User: The target is antibiotic biosynthesis monooxygenase, with this sequence: MIAVIFEVQIQPDQQTRYLTLAEELRPLLSHVAGFISIERFQSLATEGKMLSLSWWENEYAVLQWKNHVLHAKAQQEGRESIFDFYKISIAHITREYSFKKDKDNV

The starting minibinder is: SLEVMMLSRKIRTLERLRRIAEESGDYERAARLQRMVNSATNERAAVMMFEIAEARGMPISPRQIFMMFGGFSDDDEEELKKAQQ

Folding the sequences together gives this model.
């Protein structure tokens, strides 16, 4: 199982547009093979900093998704950067421990 | 858009062929067709994301969409070289 971690600082005047767009696009991910889930978090320490955590079945699924995105827009270039900062980390999960109180069948 | 409609038609055709292969017991062919369905479905999702972003006045690059919802940066590609398949 692969975790993809996207850390981003969005320009303040673009935050609402970005989040609105991201939420509109989110349902399309349910059709992507090997995608499991995504959740976004807001930094408590740094105003305007967000983290997106997505879970994928394997690295092949992540790569296939990347290839399809690149193929669909092979000749398009980014227009404007709305990010002041970003970082992507891709992680293999070597060990996992969990606990869920009450109902644990989800 | 015309591209999304063409992909949707392709997916429906591939799904029909997969069901026929499965019902006739040709499970190897059914598995190949399922992979083609998955690939076409991924392509349609990517195209739709770009079209929606553009319609909202936020044309974004492939890398921004990929980074937004899961993927590699260009730097990570150097370390991964090619998909190990």
């Amino acid at each position: 199982m692969i975790a993809v971690i996207f850390e981003v600082q969005i320009q303040p005047d673009q935050q609402t547009r970005y989040l609105t767009l991201a939420e509109e696009l989110r349902p399309l991910l349910s059709h992507v093979a090997g995608f499991i889930s995504i959740e976004r978090f807001q930094s408590l320490a740094t105003e305007g900093k967000m983290l997106s955590l997505s879970w994928w079945e394997n690295e092949y699924a992540v790569l296939q998704w990347k290839n399809h995105v690149l193929h669909a827009k092979a000749q398009q270039e980014g227009r404007e950067s709305i990010f002041d900062f970003y970082k992507i980390s891709i992680a293999h999960i070597t060990r996992e421990y969990s606990f869920k109180k009450d109902k644990d069948n989800v | 858009s015309l591209e999304v409609m063409m992909l949707s038609r392709k997916i429906r055709t591939l799904e029909r062929l997969r069901r026929i292969a499965e019902e006739s017991g040709d499970y190897e062919r059914a598995a190949r067709l399922q992979r083609m369905v998955n690939s076409a479905t991924n392509e349609r999702a990517a195209v739709m994301m770009f079209e929606i972003a553009e319609a909202r006045g936020m044309p974004i690059s492939p890398r921004q969409i990929f980074m937004m919802f899961g993927g590699f940066s260009d730097d990570d590609e150097e370390e991964l070289k090619k998909a190990q398949q």

Expert: All structures and binding changes here come from a model's predictions for each variant, not from measurements.

User: Compared with the starting design, does the binder's Phe66Ile mutant have improved predicted binding?

Expert: Yes, predicted binding improves, and this mutant becomes the reference. Phe66, in the binder's third helix, lies against the target's Trp65, Lys66 and Val69, while isoleucine keeps only Val69. Fewer contacts don't explain a gain, though a slimmer side chain may fit more easily.

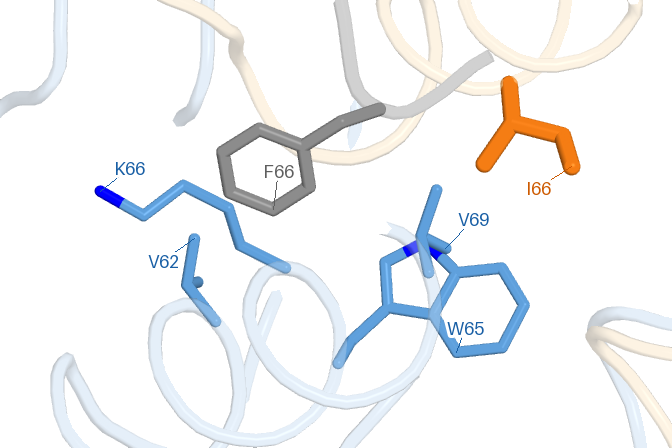
Phe66Ile beside the target's Trp65, Lys66 and Val69, with the old side chain gray, the new one orange and target residues blue. Each close-up shows one of several predicted models, with close polar atoms joined by dashes; the discussion ignores those that don't recur across predictions.

User: Is Ala83Val a gain-of-affinity substitution?

Expert: No, predicted affinity is essentially unchanged, so the reference stays. Neither residue makes steady contact with the target from this spot in the binder's fourth helix.

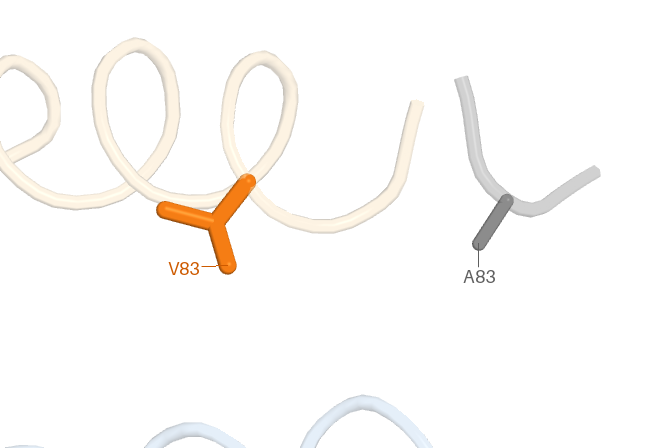
Ala83Val, with the old binder overlaid on the new pose and no target residue near enough to draw.

User: How does Ile65Val change binding?

Expert: It leaves modelled binding about as is, and is not kept. Valine, in the third helix, meets the target's Val69 where isoleucine has no steady partner, but either branched hydrophobic residue seems to serve.

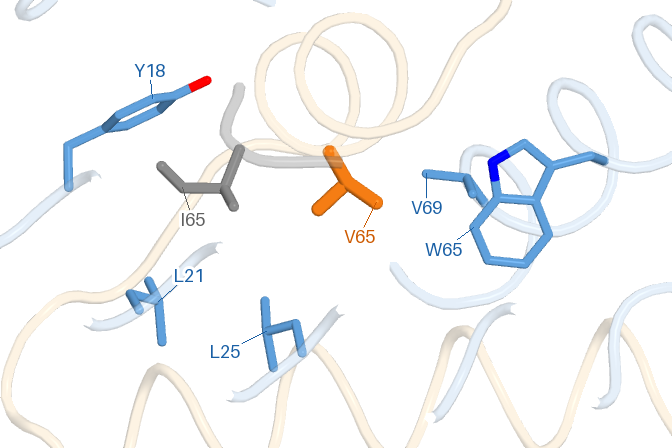
Ile65Val near the target's Leu21, Trp65 and Val69.

User: If we make Ser39Gln, Arg56Asn and Pro59Gln, do we lose affinity?

Expert: Yes, predicted affinity falls sharply. In the reference's second helix, Ser39 hydrogen-bonds to the target's His68 and Arg56 forms a salt bridge with its Glu24; loop residue Pro59 has no steady partner. Neutral asparagine cannot replace that charge pair, but the mutant cannot be placed reliably, so the cause is uncertain.

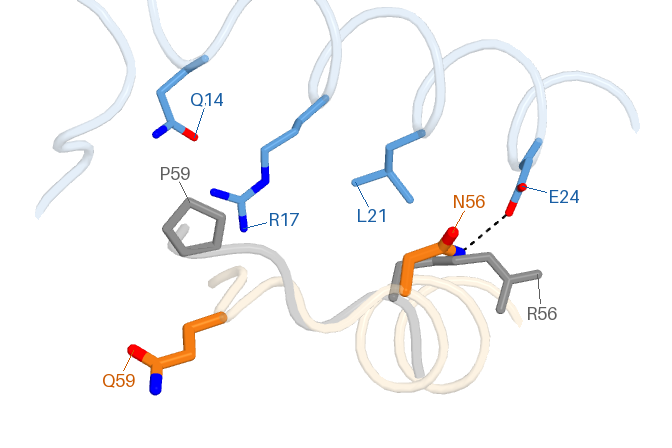
Arg56Asn and Pro59Gln near the target's Arg17, Leu21 and Glu24.

User: Does Glu43Met bind better than the reference?

Expert: No, predicted binding is on a par, so the reference stands. Glu43, in the second helix, only grazes the target's His68. Methionine rests against His68 and Ala72, but the binder's Phe50 loses the target's Val69, perhaps offsetting that.

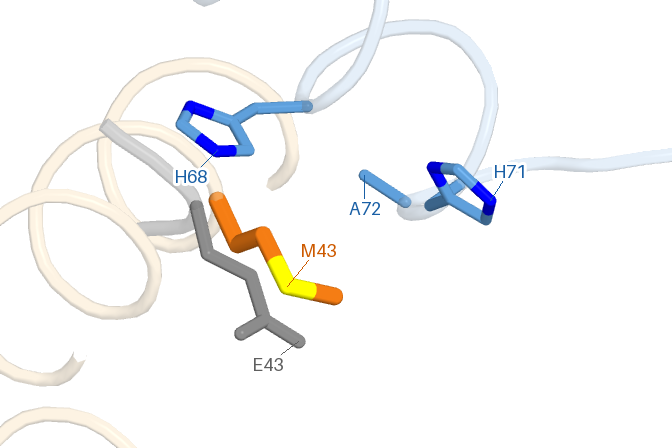
Glu43Met beside the target's His68, His71 and Ala72.

User: Does combining Glu43Asn, Met49Trp and Leu80Glu raise affinity?

Expert: No, it reduces predicted affinity, and no dependable pose emerges. The binder's Glu43 and Leu80 touch the target only lightly, whereas its Met49, in the second helix, nestles among the target's Leu25, Leu28, Leu29 and Trp65. Tryptophan may be too bulky there, though its effect is not isolated.

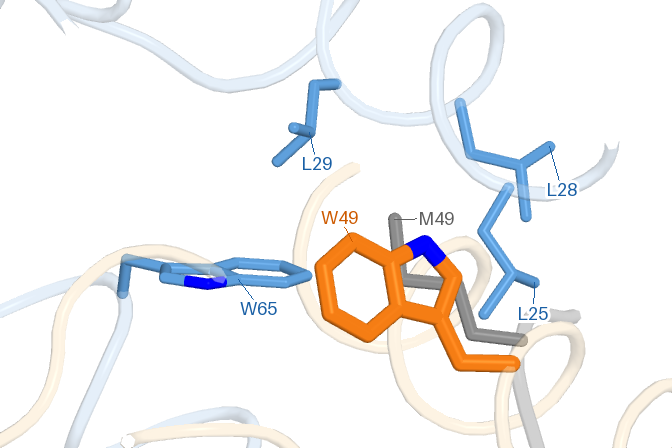
Met49Trp among the target's Leu25, Leu28, Leu29 and Trp65.

User: What does Leu80Val do to binding?

Expert: It leaves predicted binding much the same, and is not adopted. This fourth-helix position trades a glancing contact with the target's Leu70 for an equally faint one with its Ile90.

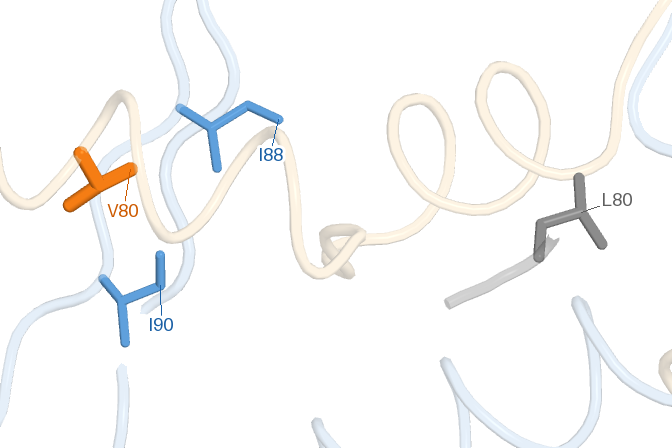
Leu80Val near the target's Ile88 and Ile90, with the old binder overlaid on the new pose.

User: Do Ile60Leu and Pro62Lys together cost us affinity?

Expert: No, we gain predicted affinity, and this mutant becomes the reference. Both old residues only skim the target. Leu60, in the loop before the third helix, now lies against the target's Leu21. Lys62, in that helix, runs along the target's Val69 and Leu70 and hydrogen-bonds to the backbone of its Leu70 and Ala72. Lysine offers both a greasy stem and a hydrogen-bond donor, though either substitution could drive the gain.

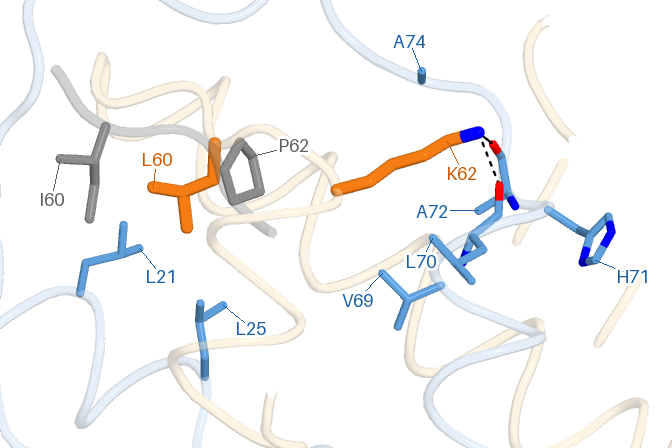
Pro62Lys and Ile60Leu near the target's Leu21, Val69, Leu70 and Ala72, with the old binder overlaid on the new pose.

User: Does the mutant with Leu60Val and Lys62Arg improve on the reference?

Expert: No, predicted binding declines. Arginine keeps the backbone hydrogen bonds and adds a salt bridge to the target's Glu77. Valine, however, hardly reaches the target's Leu21, and the binder's Arg56 and Met58 also lose hydrophobic contacts. The loosened packing may outweigh the new bridge, but the substitutions cannot be judged separately.

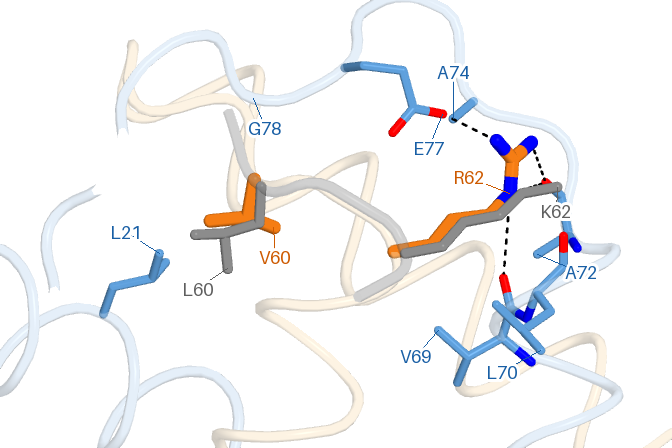
Lys62Arg and Leu60Val near the target's Leu21, Leu70, Ala72 and Glu77.

User: Is the combination of Gln64Glu, Ile66Met and Gly70Pro a gain in affinity?

Expert: No, it greatly reduces predicted affinity. In the third helix, Glu64 improves on glutamine's faint contacts with a salt bridge to the target's Arg79, while Met66 keeps the target's Lys66 and Val69 but loses Leu70. In the following loop, proline presses on the target's Trp56, where glycine only brushes nearby residues. The binder's Asp76 also loses its salt bridge to the target's Lys66. No single cause is established.

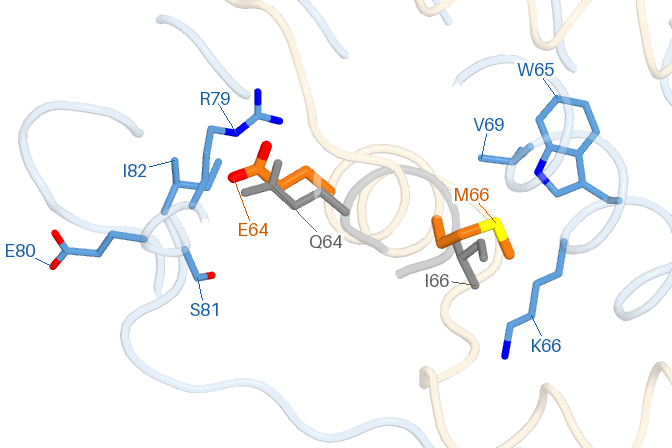
Gln64Glu and Ile66Met near the target's Lys66, Val69, Arg79 and Ile82.

User: How does Gly70Pro alone change binding?

Expert: It erodes predicted binding severely, enough that it could account for the previous result. Proline now meets the target's Val4 and Phe6, but the Asp76 salt bridge again disappears, and the binder's Met67 loses the target's Ile88. The loop probably needs glycine's small size or backbone freedom.

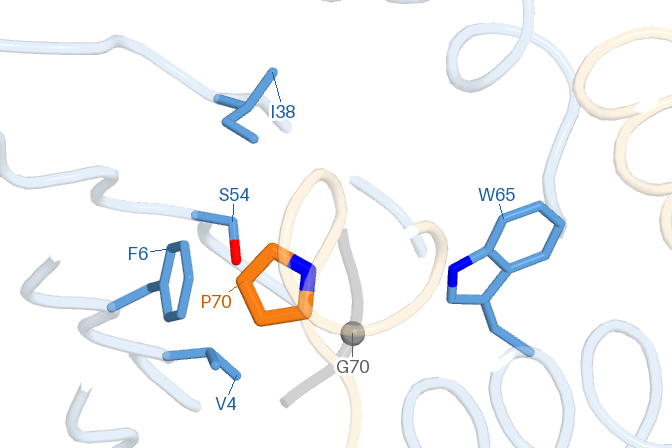
Gly70Pro near the target's Val4, Phe6 and Trp65.

User: If we make Glu43Asp, Arg63Gln and Phe69Leu, do we lose affinity?

Expert: Yes, predicted affinity falls. Asp43 gains a hydrogen bond to the target's His68, but Gln63, in the third helix, loses arginine's bond to the target's Tyr86. Loop residue Phe69 touches the target's Leu25 and Leu29, and leucine keeps only Leu29. Either loss could contribute.

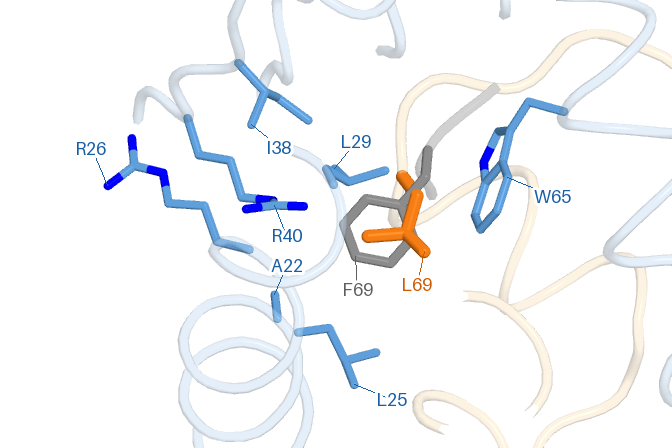
Phe69Leu near the target's Leu25, Leu29 and Trp65.

User: Is binding better with Ala53His, Ile65Val and Phe69Ala?

Expert: No, predicted binding declines steeply, with no trustworthy pose. In the reference, these binder residues cover the target's Leu21, Val69, and Leu25 with Leu29, respectively. Ile65Val alone was tolerated earlier, so suspicion falls on histidine crowding the second helix's contact with Leu21, or alanine leaving a cavity.

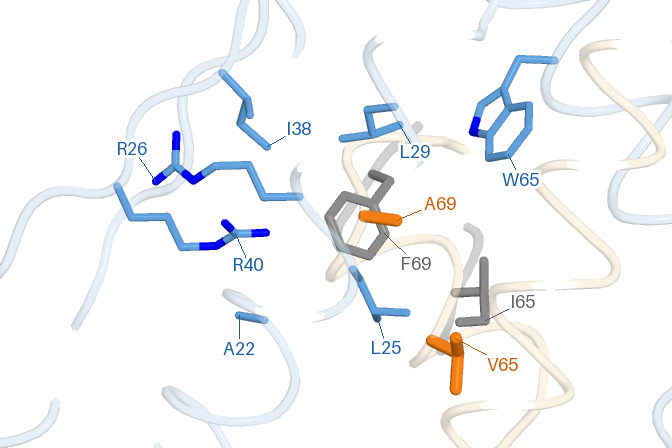
Phe69Ala and Ile65Val near the target's Leu25, Leu29 and Trp65.

User: Is Phe69Ile a gain-of-affinity substitution?

Expert: No, it reduces predicted affinity. Isoleucine still touches the target's Leu25 and Leu29, so the contacts don't explain the drop. With the leucine and alanine mutants, it suggests that a large, flat ring fills this hydrophobic site better.

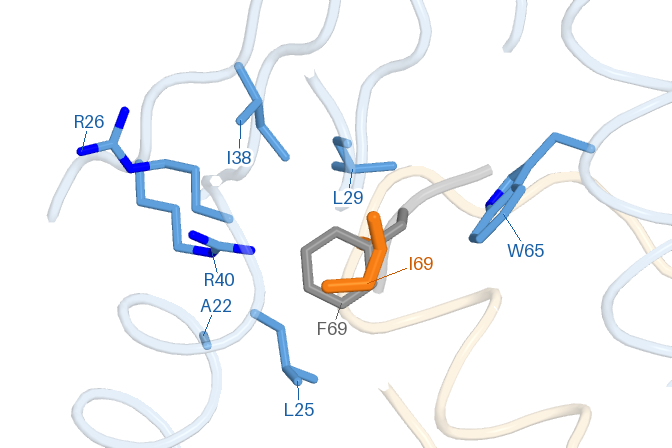
Phe69Ile near the target's Leu25, Leu29 and Trp65.

User: What do Ser39Glu and Gly70Phe do to binding?

Expert: They erode predicted binding heavily, leaving the mutant's placement uncertain. One replaces the serine that hydrogen-bonds to the target's His68; the other puts a ring where glycine sits close to the target's Val4 and Trp65. Crowding would fit the proline result, but either substitution may be responsible.

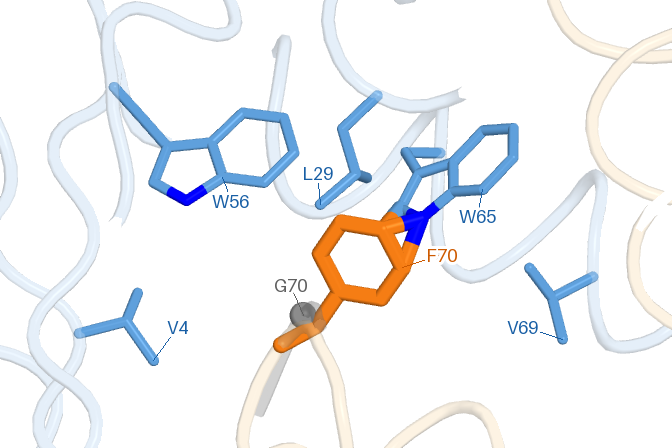
Gly70Phe near the target's Val4, Trp56 and Trp65.

User: Do we lose affinity with Leu60Ser and Leu80Glu?

Expert: Yes, predicted affinity drops. In the reference, Leu60 rests on the target's Leu21 and Leu80 on its Leu70. The polar replacements give up both contacts, and the binder's Ala53 also leaves Leu21. Lost hydrophobic packing is a plausible cause.

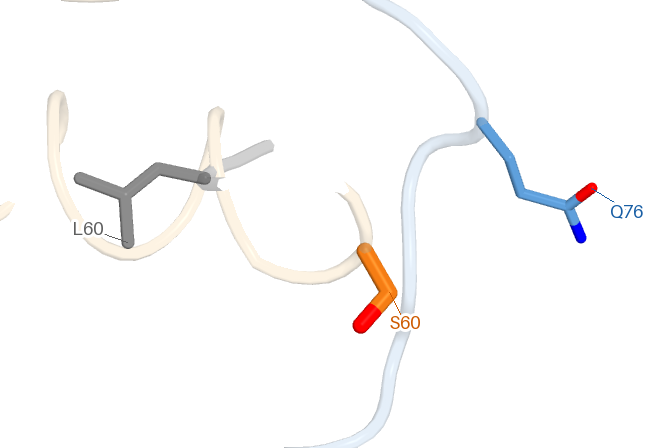
Leu60Ser near the target's Gln76, with the old binder overlaid on the new pose.

User: Does the mutant with Ile66Val and Gly70Ala bind better than the reference?

Expert: No, predicted binding declines. Valine retains isoleucine's contacts with the target's Lys66, Val69 and Leu70. Alanine meets the target's Trp56, and the binder's Asp76 again loses its salt bridge. Even a methyl group may disturb this loop, though valine's share is unknown.

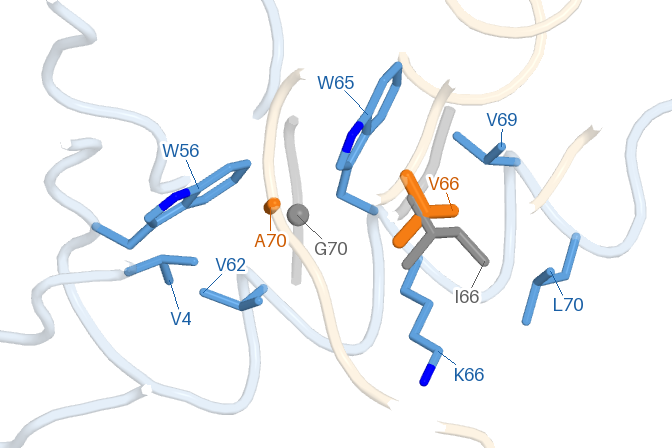
Ile66Val and Gly70Ala near the target's Trp56, Lys66, Val69 and Leu70.

User: Does Lys62Glu raise affinity?

Expert: No, it greatly reduces predicted affinity. Glutamate still lies along the target's Val69 and Leu70, but the hydrogen bonds to the backbone of its Leu70 and Ala72 vanish. A carboxylate cannot donate to backbone carbonyls and probably repels them.

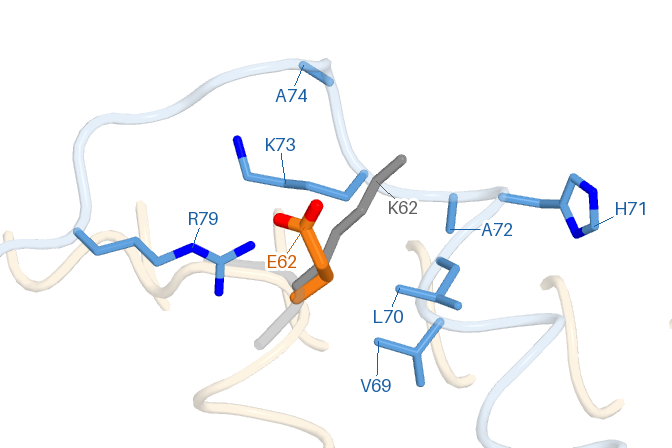
Lys62Glu near the target's Val69, Leu70, Ala72 and Lys73.

User: How do Arg35Glu, Glu43His and Ile66Met change binding?

Expert: They boost predicted binding substantially, and this mutant becomes the reference. Position 35, in the second helix, has no steady target contact before or after. His43 packs against and hydrogen-bonds to the target's His68, which glutamate only grazes. Met66 keeps isoleucine's partners, while the binder's Phe69 gains the target's Arg26 and Trp65. The histidine pairing and the better-seated ring may both help, but no substitution is isolated.

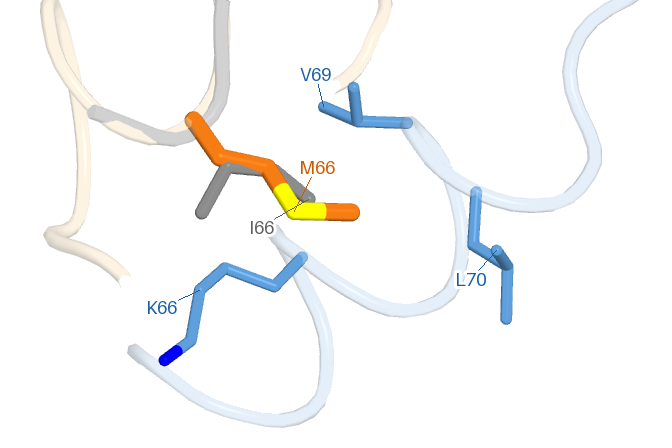
Ile66Met beside the target's Lys66, Val69 and Leu70.

User: Which design is best overall?

Expert: That last mutant, which is predicted to bind far better than the start. It carries Arg35Glu, Glu43His, Ile60Leu, Pro62Lys and Phe66Met: SLEVMMLSRKIRTLERLRRIAEESGDYERAARLQEMVNSATNHRAAVMMFEIAEARGMPLSKRQIMMMFGGFSDDDEEELKKAQQ

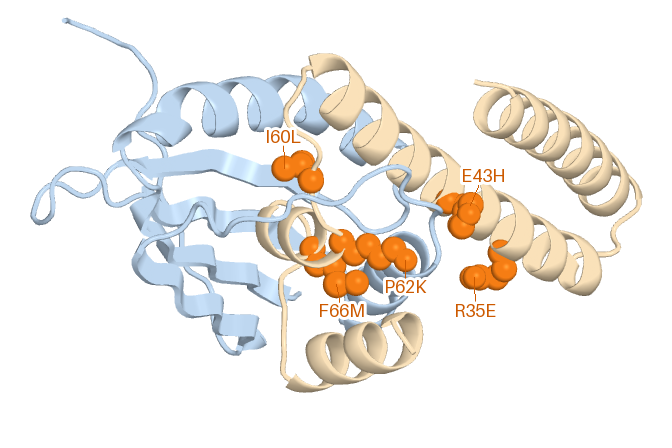
The final complex, with the target pale blue, the binder pale orange and side chains that differ from the start as orange spheres.

User: What does this target want from a binder?

Expert: The predictions favor hydrophobic cover for the target's Leu21, Leu25, Leu28, Leu29, Trp65 and Val69. The binder supplies it with Met49, small Ala46 and Ala53, Leu60, aromatic Phe69 and a nonaromatic hydrophobic residue at 66. Its Met67 reaches the target's Phe6, Tyr86 and Ile88, though that position is never varied.

Around this core, the favored design has Lys62 donating hydrogen bonds to the target's backbone, Ser39 and His43 engaging the target's His68, and Arg56 and Asp76 pairing with the target's Glu24 and Lys66.

The predictions most clearly disfavor glutamate at binder position 62, proline at 70 and isoleucine at 69. Combined mutants also argue, less firmly, for keeping glycine at 70 and against shortening Leu60 or enlarging Met49 and Ala53. Valine at 65, 80 or 83 makes little predicted difference.